The target is a Macro domain-containing protein from Microvirga.

Target sequence: MIREIRGNALQTEAMVIGHGTNCIGAMGKGFAEAIAETWPHVKREFKCLHSSVPTIRGTRPNTSVAPSLLGTVQFVGVTEVGLRRRLRPNLAAIANLFIQLEVGTDRRRVEYDAVRSSLTSSRDQMLAGIILDSRRPDEVIHPTSLALPRIGAGLSGGDWPTIRAIIDEVFRASPIDVTIYVQ

Starting minibinder: MITVQQVLDEILRRSKINARVLYFASRPEGDRVVVIAILEDENGNQEYRTFSFAASELSRRRR

Predicted complex (target, then binder):
């Protein structure tokens, strides 16, 4: 089931929150900034992954791009306790969706094929099982619910109707419940 | 249905090293699945690998 609601994805009852990320290791603006502020270890894991794969020189000074990440997803486990548990009772993981190579507001940066591929991979991994800690490969979850903001449509300049159609295509025949949060 | 353990087993089989999988991701590419993986050997050395699978190449179970 796919639905849109007005609200903040950080207050979801879903088991996974997905958000759009880049291949330069930046997590400092938009919804990604809110993720990084709420779970600093998610930002650390995101940057660690960028450091672990081949990179090429970016178009801006001191920027390195990891093209192999484009169209993939990184799941990072989170444990909610105390007041955060009341806000996000079922949350188990953040999905970093690699939907663009570099950042910028000068033109569309989101790549629609990368949105499709990263969401397809998210669907398939949620069904096949997710390992949240590589040191504990026997501890597997099969999340059945995904929260998304309007990925790719904000700072990245994507056309929301196009991105919404991709979400519908990927999840239509899936048992995964998708909630899209519109502010 | 493919399980995460079937994917891990095939990654390790093709890597031909004694390692654990620190990270992997997959994406569809035509009728194949492209997998990237970061492996850590017994000495703590990390290796980046890329594989291409047909869905039929993945093991259904591990014993």
């Amino acid at each position: 089931m796919i639905r849109e609601i007005r609200g903040n994805a950080l207050q979801t009852e879903a088991m996974v929150i997905g958000h759009g990320t880049n291949c330069i290791g930046a997590m400092g603006k938009g919804f990604a900034e809110a993720i990084a502020e709420t779970w600093p270890h998610v930002k650390r894991e995101f940057k660690c992954l960028h450091s672990s794969v081949p990179t090429i020189r970016g178009t801006r000074p001191n920027t390195s791009v990891a093209p192999s990440l484009l169209g993939t997803v990184q799941f990072v486990g989170v444990t909610e306790v105390g007041l955060r548990r009341r806000l996000r009772p079922n949350l188990a993981a953040i999905a970093n969706l690699f939907i663009q190579l570099e950042v910028g507001t000068d033109r569309r940066r989101v790549e629609y094929d990368a949105v499709r591929s990263s969401l397809t991979s998210s669907r398939d991994q949620m069904l096949a099982g997710i390992i949240l800690d590589s040191r504990r490969p026997d501890e597997v979850i099969h999340p059945t619910s995904l929260a998304l903001p309007r990925i790719g449509a904000g700072l990245s300049g994507g056309d929301w109707p196009t991105i919404r159609a991709i979400i519908d295509e990927v999840f239509r025949a899936s048992p995964i419940d998708v909630t899209i949060y519109v502010q | 249905m493919i399980t995460v353990q079937q994917v891990l087993d095939e990654i390790l089989r093709r890597s031909k090293i004694n390692a654990r999988v620190l990270y992997f991701a997959s994406r569809p590419e035509g009728d194949r699945v492209v997998v990237i993986a970061i492996l850590e050997d017994e000495n703590g050395n990390q290796e980046y690998r890329t594989f291409s699978f047909a869905a039929s190449e993945l093991s259904r179970r591990r014993r």

All structures and outcomes described here are computed predictions, plausible but unverified by experiment.

## Step 1: V4W+L22F

As a variant of the starting design, V4W+L22F was predicted to be a much weaker binder. Val4, in the binder's first helix, had nestled against target Gly129, Ile131 and Val140, with a main-chain hydrogen bond to Ala128. Tryptophan only leaned on Ala128, and binder Leu8 lost target Ile131. Binder position 22 stayed marginal, so the bulky indole seemed the likelier problem.

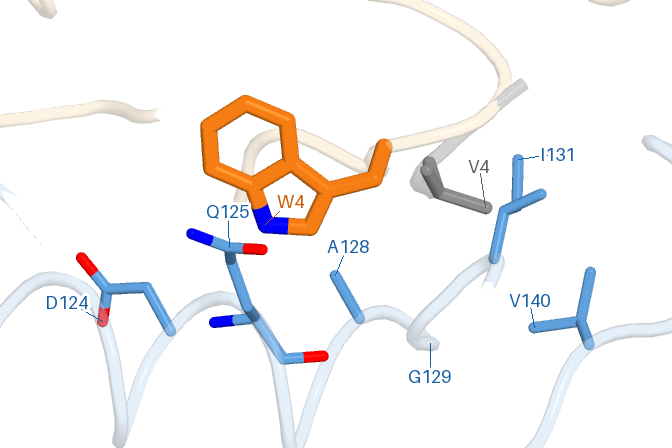
V4W beside target Ala128, Gly129, Ile131 and Val140, with the old side chain gray, the new one orange and target residues blue. Dashes in these pictures mark polar contacts in a single prediction; a bond that most other predictions lack is treated as absent in the text.

## Step 2: V4Q+Q5K

My read on V4Q+Q5K was a probable gain in modelled affinity. Binder Gln4 lay against target Gln125, Ile130 and Ile131, hydrogen-bonding to Gln125 and the Ile131 backbone. Binder Gln5 had only grazed target Pro137, whereas lysine formed a salt bridge with Asp138. Target Ser134 also traded its bond with binder Arg20 for one with the Val21 backbone. Either swap could have helped, and the pair became the working design.

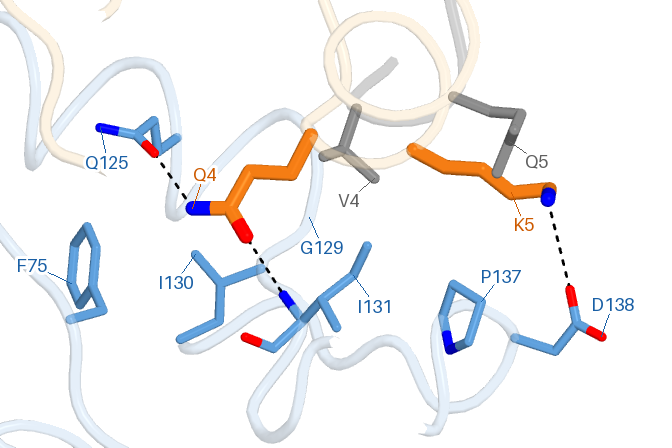
V4Q+Q5K with target Gln125, Ile130, Ile131, Pro137 and Asp138.

## Step 3: Y23M+R27I

The predicted affinity of Y23M+R27I, set against the working design, came out far behind. On the binder's first strand, Tyr23 had covered target helix residues Glu45, Cys48 and Leu49, while Arg27 rested on target Gly71 and Thr72. The variant could not be placed reliably. Losing the broad aromatic ring was a plausible cost, but could not be separated from losing the arginine.

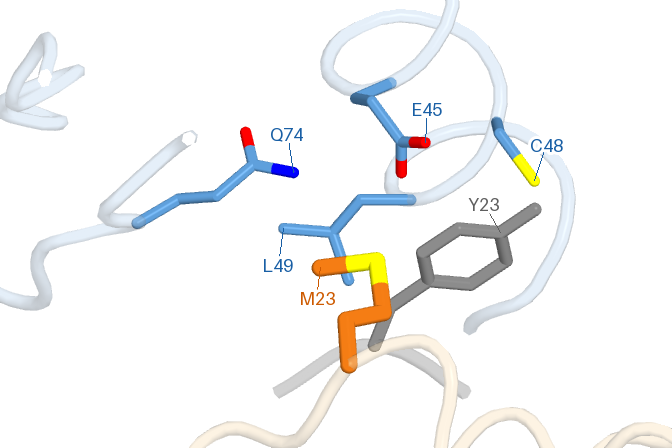
Y23M with target Glu45, Cys48, Leu49 and Gln74.

## Step 4: Q4W+K5Y

Q4W+K5Y was modelled as a much weaker binder than the working design. Aromatic rings replaced both the amide that bonded to target Gln125 and Ile131 and the charge that paired with Asp138. No dependable binding arrangement emerged, leaving the new contacts unknown, though the result echoed the earlier tryptophan at binder position 4.

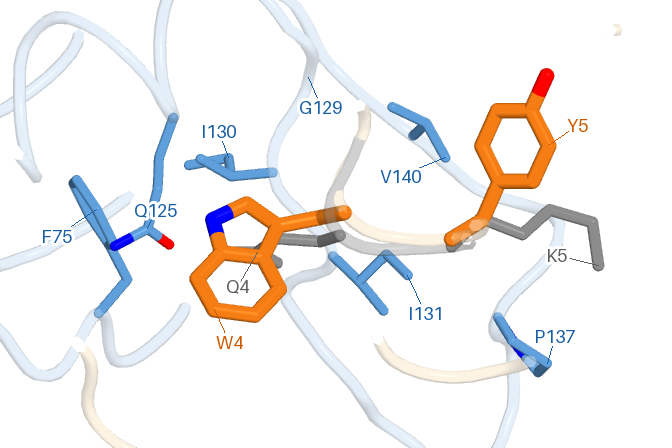
Q4W+K5Y with target Gln125, Ile131, Pro137 and Val140.

## Step 5: A25Q+P28V

I read A25Q+P28V as probably a large loss in predicted affinity. On the binder's first strand, Ala25 had sat against target strand residues Thr72 and Gln74, and Pro28 against target helix residues Ser117, Thr120 and Ser121. The variant's position on the target was uncertain. Glutamine may have been too long for the alanine's space, although this step alone could not clear the valine.

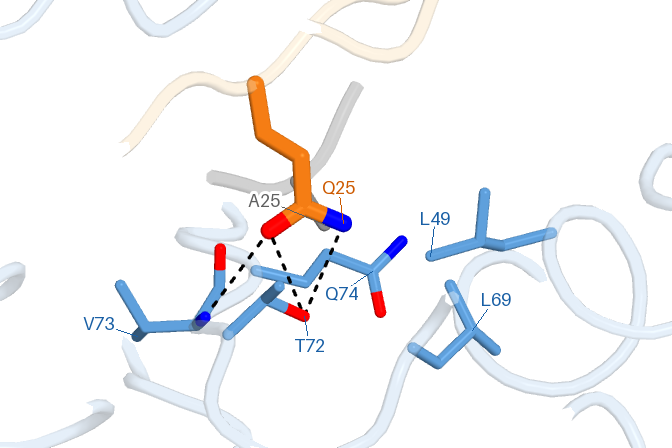
A25Q with target Thr72, Val73 and Gln74.

## Step 6: Q4Y+Q46Y

In computed affinity, Q4Y+Q46Y fell far behind the working design. Binder Tyr4 retained contact with target Ile131 but lacked glutamine's hydrogen bonds, and binder Ala25 lost target Gln74. Position 46, on the binder's third strand, only brushed target Ser52 before and after, which pointed to position 4 as the likelier cause.

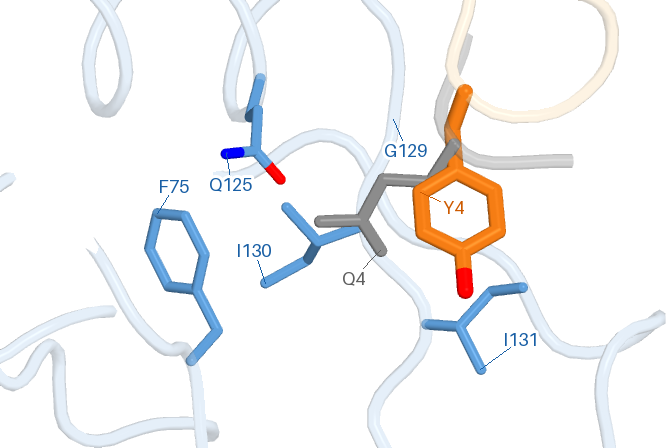
Q4Y with target Gln125, Ile130 and Ile131.

## Step 7: Q4N+P28M

As a variant of the working design, Q4N+P28M was expected to bind much more weakly. Binder Asn4 kept the hydrogen bond to target Gln125 but missed the Ile131 backbone, perhaps because asparagine is a carbon shorter. Binder Met28 stayed against target Thr120 and Ser121 and bonded to Ser117 through its main chain. New hydrogen bonds also appeared elsewhere, so the contacts did not fully explain the drop.

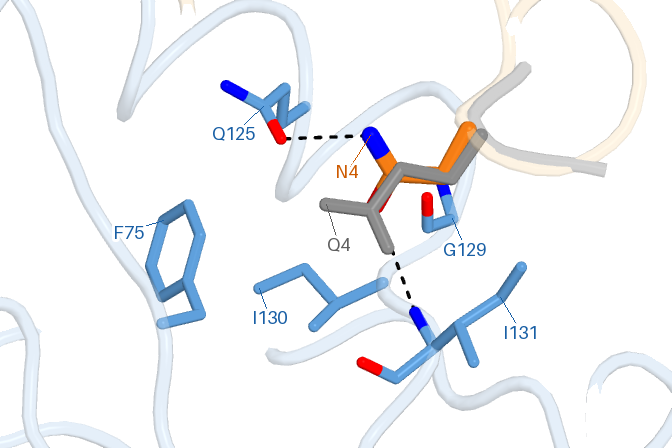
Q4N with target Gln125, Gly129, Ile130 and Ile131.

## Step 8: M1R+L8Q

My read on M1R+L8Q was a probable steep loss in modelled affinity. At the binder's N-terminus, arginine still met target Leu127 and Ala128, and in its helix Gln8 still met target Ile131. Both swaps put polar groups on hydrophobic surface, which may have been costly. The bond from binder Val21 to target Ser134 gave way to one from binder Arg20, and binder Ala25 lost target Gln74.

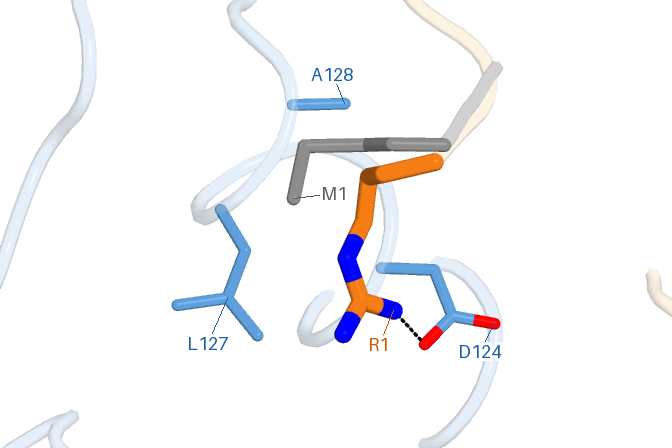
M1R with target Asp124, Leu127 and Ala128.

## Step 9: Q4I+R20A

Set against the working design, the predicted affinity of Q4I+R20A came out far lower. Binder Ile4 touched target Gln125 and Ile131, but its side chain could not hydrogen-bond, and binder Ala25 lost target Gln74. Trimming Arg20, on the binder's first strand, removed a positive charge near target Arg135, along with their contact. Any relief from repulsion was apparently outweighed.

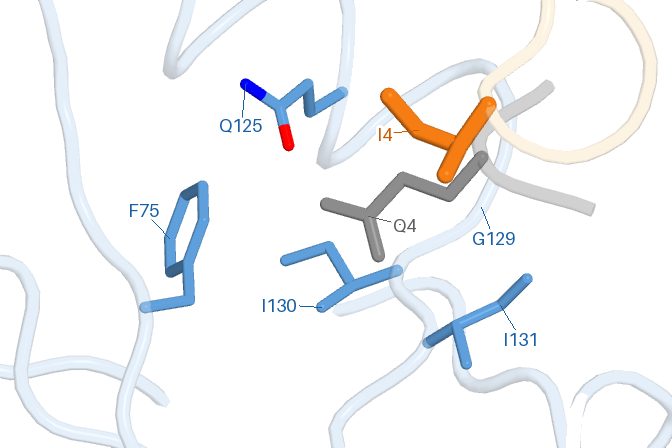
Q4I with target Gln125, Ile130 and Ile131.

## Step 10: K5L+L8V

K5L+L8V was predicted to be a far weaker binder than the working design. Binder Leu5 gave up the salt bridge with target Asp138 and merely skimmed that loop, while the shorter Val8 still reached target Ile131. Binder Ala25 lost target Thr72, and binder Arg20 again replaced Val21 as the partner of target Ser134. The missing charge, the smaller side chain or both could have been responsible.

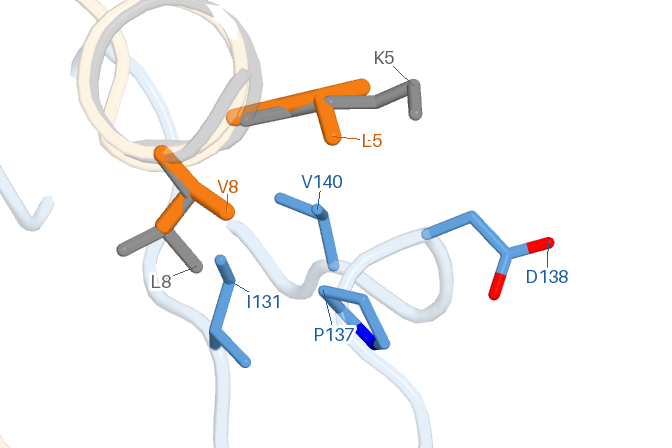
K5L+L8V with target Ile131, Pro137, Asp138 and Val140.

## Step 11: I2A+I38E

I read I2A+I38E as probably a large loss in computed affinity. Binder Ile2 had made only glancing contact with target Ala128, while Ile38, on the binder's second strand, had rested against target Ser52. No trustworthy complex was obtained. Burying a charged glutamate there may have been unfavorable, or losing either isoleucine may have unsettled the binder's fold.

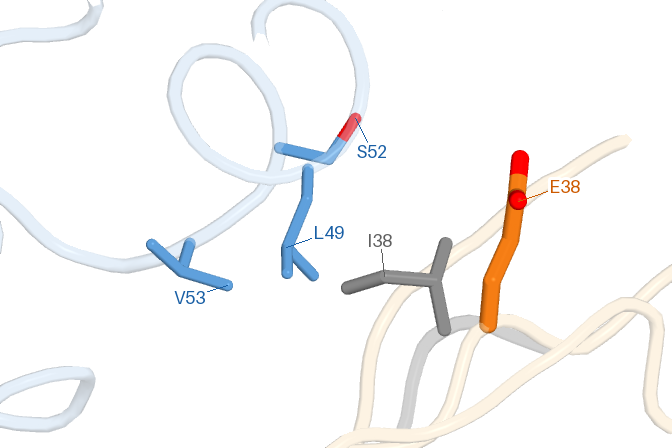
I38E with target Leu49, Ser52 and Val53.

## Step 12: Q4K+Y48F

The modelled affinity of Q4K+Y48F trailed the working design by a wide margin. Binder Gln4 had bonded to target Gln125 and Ile131, and Tyr48, on the binder's third strand, had covered target Val53 and Pro54. Phenylalanine keeps the ring, whereas lysine adds charge and cannot accept hydrogen bonds as an amide does. That made Q4K the likelier cause, but the variant's placement was too uncertain to check.

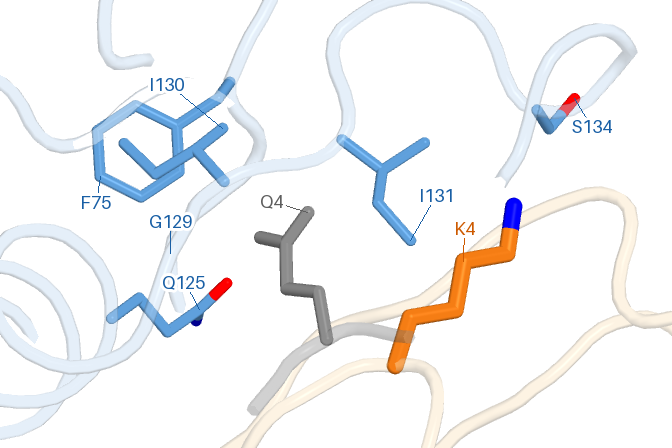
Q4K with target Gln125, Ile131 and Ser134.

## Step 13: T3V+F24Q

As a variant of the working design, T3V+F24Q was computed to bind much more weakly. Position 3, in the binder's opening loop, stayed against target Ala128, and position 24, on its first strand, remained peripheral to target Val73 and Gln74. Binder Arg27 and Ile36 even gained contact with target Ser68. The interface did not explain the loss; Phe24 may have supported the binder's own fold.

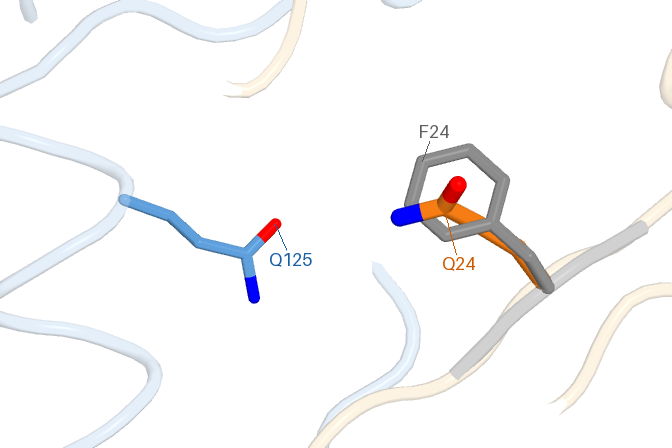
F24Q with target Gln125.

## Step 14: K5Y+P28V

My read on K5Y+P28V was probably no real difference in predicted affinity. Binder Tyr5 lay against target Pro137 and Asp138, perhaps offsetting the lost salt bridge. Binder Val28 kept target Thr120 and Ser121 and made a main-chain bond to Ser117, while binder Gln4 and Arg27 gained bonds to the target backbone. The pair was not carried forward, but it suggested that Q4W and A25Q had driven the losses in steps 4 and 5.

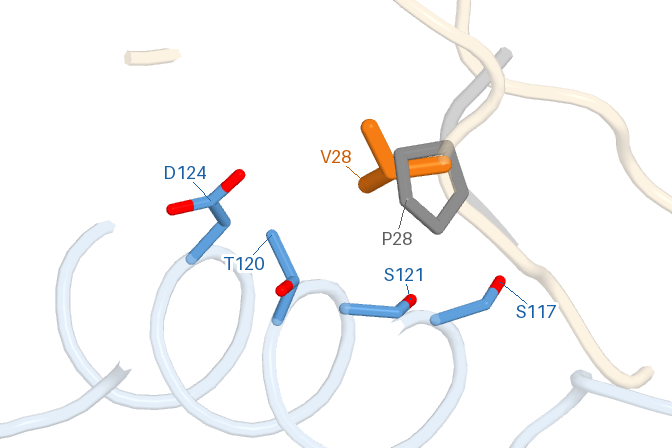
P28V with target Ser117, Thr120 and Ser121.

## Step 15: T3S+S26T

The predicted affinity of T3S+S26T came out ahead of the working design. On the binder's first strand, Thr26 preserved serine's hydrogen bonds to target Val73, Ser121 and Gln125 and added close contact with Gln125, plausibly through its extra methyl group. Binder Ser3 stayed against target Ala128. Binder Gln4 and Leu22 gained main-chain bonds to target Gly129 and Ser134 respectively, and binder Lys5 reached target Val140. Neither swap was tested alone, and both entered the working design.

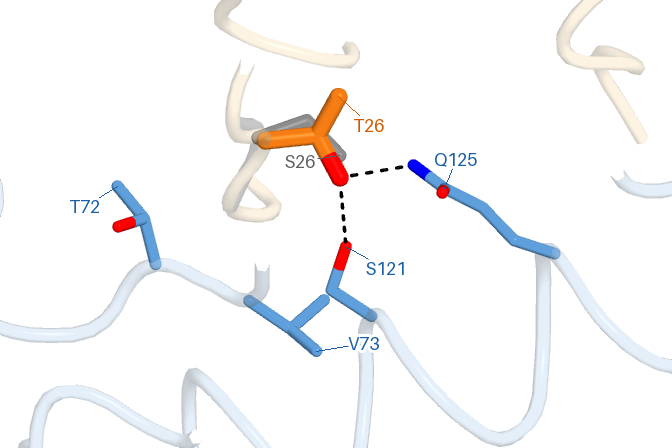
S26T with target Thr72, Val73, Ser121 and Gln125.

## Step 16: F24A+Y48L

F24A+Y48L was predicted to be a much weaker binder than the updated working design. Binder Leu48 still met target Val53 and Pro54, and position 24 remained peripheral. However, binder Leu22, Tyr23 and Ala25 lost their respective contacts with target Ser134, Leu49 and Gln74, while binder Arg20 and Ile36 gained others. Removing Phe24 may have loosened the first strand, though losing the Tyr48 ring could also have mattered.

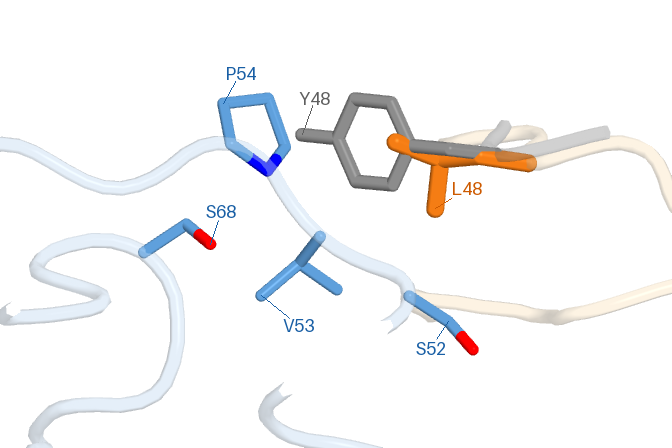
Y48L with target Val53, Pro54 and Ser68.

## Step 17: F24A+I36V

I read F24A+I36V as probably a large loss in modelled affinity. Val36, on the binder's second strand, kept target Leu69 and added Ser68, while binder Ala24 hardly engaged the target. Binder Gln4 and Thr26 no longer fitted as closely against target Gln125, and binder Leu22 lost its bond to target Ser134. This again suggested an indirect role for Phe24.

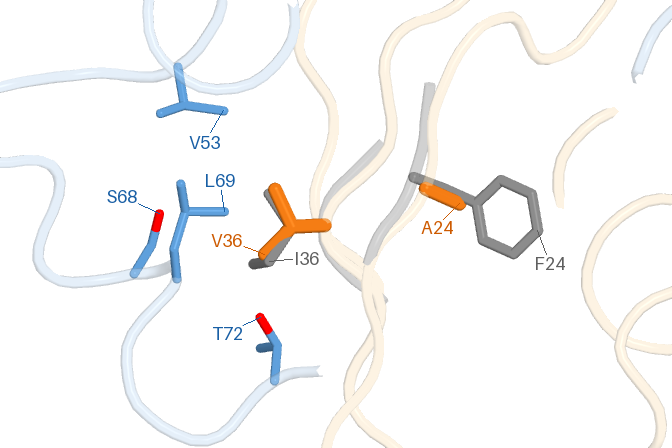
F24A+I36V with target Val53, Ser68, Leu69 and Thr72.

## The resulting design

The best design carried V4Q+Q5K from step 2 and T3S+S26T from step 15. It was predicted to bind far better than the start, with a confidently modelled interface.

Final sequence: MISQKQVLDEILRRSKINARVLYFATRPEGDRVVVIAILEDENGNQEYRTFSFAASELSRRRR

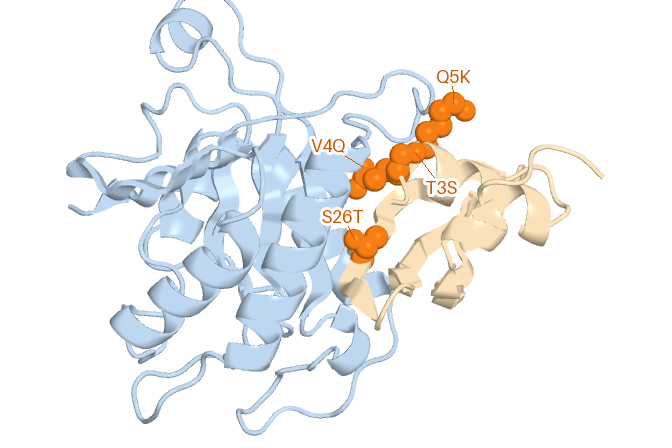
The whole final complex, with the target pale blue, the binder pale orange and the side chains changed by T3S+V4Q+Q5K+S26T as orange spheres.

## What this target wants

In the binder's helix, the predictions favor glutamine at position 4, whose amide reached both target Gln125 and the Ile131 backbone. Variants with an aromatic, aliphatic, charged or shorter residue there all fared worse, though each carried a second swap. Position 5 suits lysine facing target Asp138, with tyrosine apparently tolerated. Hydrophobic Met1 and Leu8 suit target Leu127 and Ile131, and a small serine at position 3 fits beside target Ala128.

Along the binder's first strand, the predictions favor aromatic Tyr23 against the target helix around Leu49, small Ala25 against target Thr72 and Gln74, and a hydroxyl at position 26, with threonine in the best design, for target Ser121 and Gln125. Proline or valine appears acceptable at position 28. Binder Ile36, Ile38 and Tyr48 complete the interface with largely hydrophobic contact at target Leu69, Ser52, Val53 and Pro54.

As inferences from paired swaps, the predictions argue against bulk at binder position 25, polar or charged residues at 1, 8 and 38, and replacing Gln4. They also favor keeping Phe24: it made little contact with the target, yet every variant without it was predicted to bind far more weakly.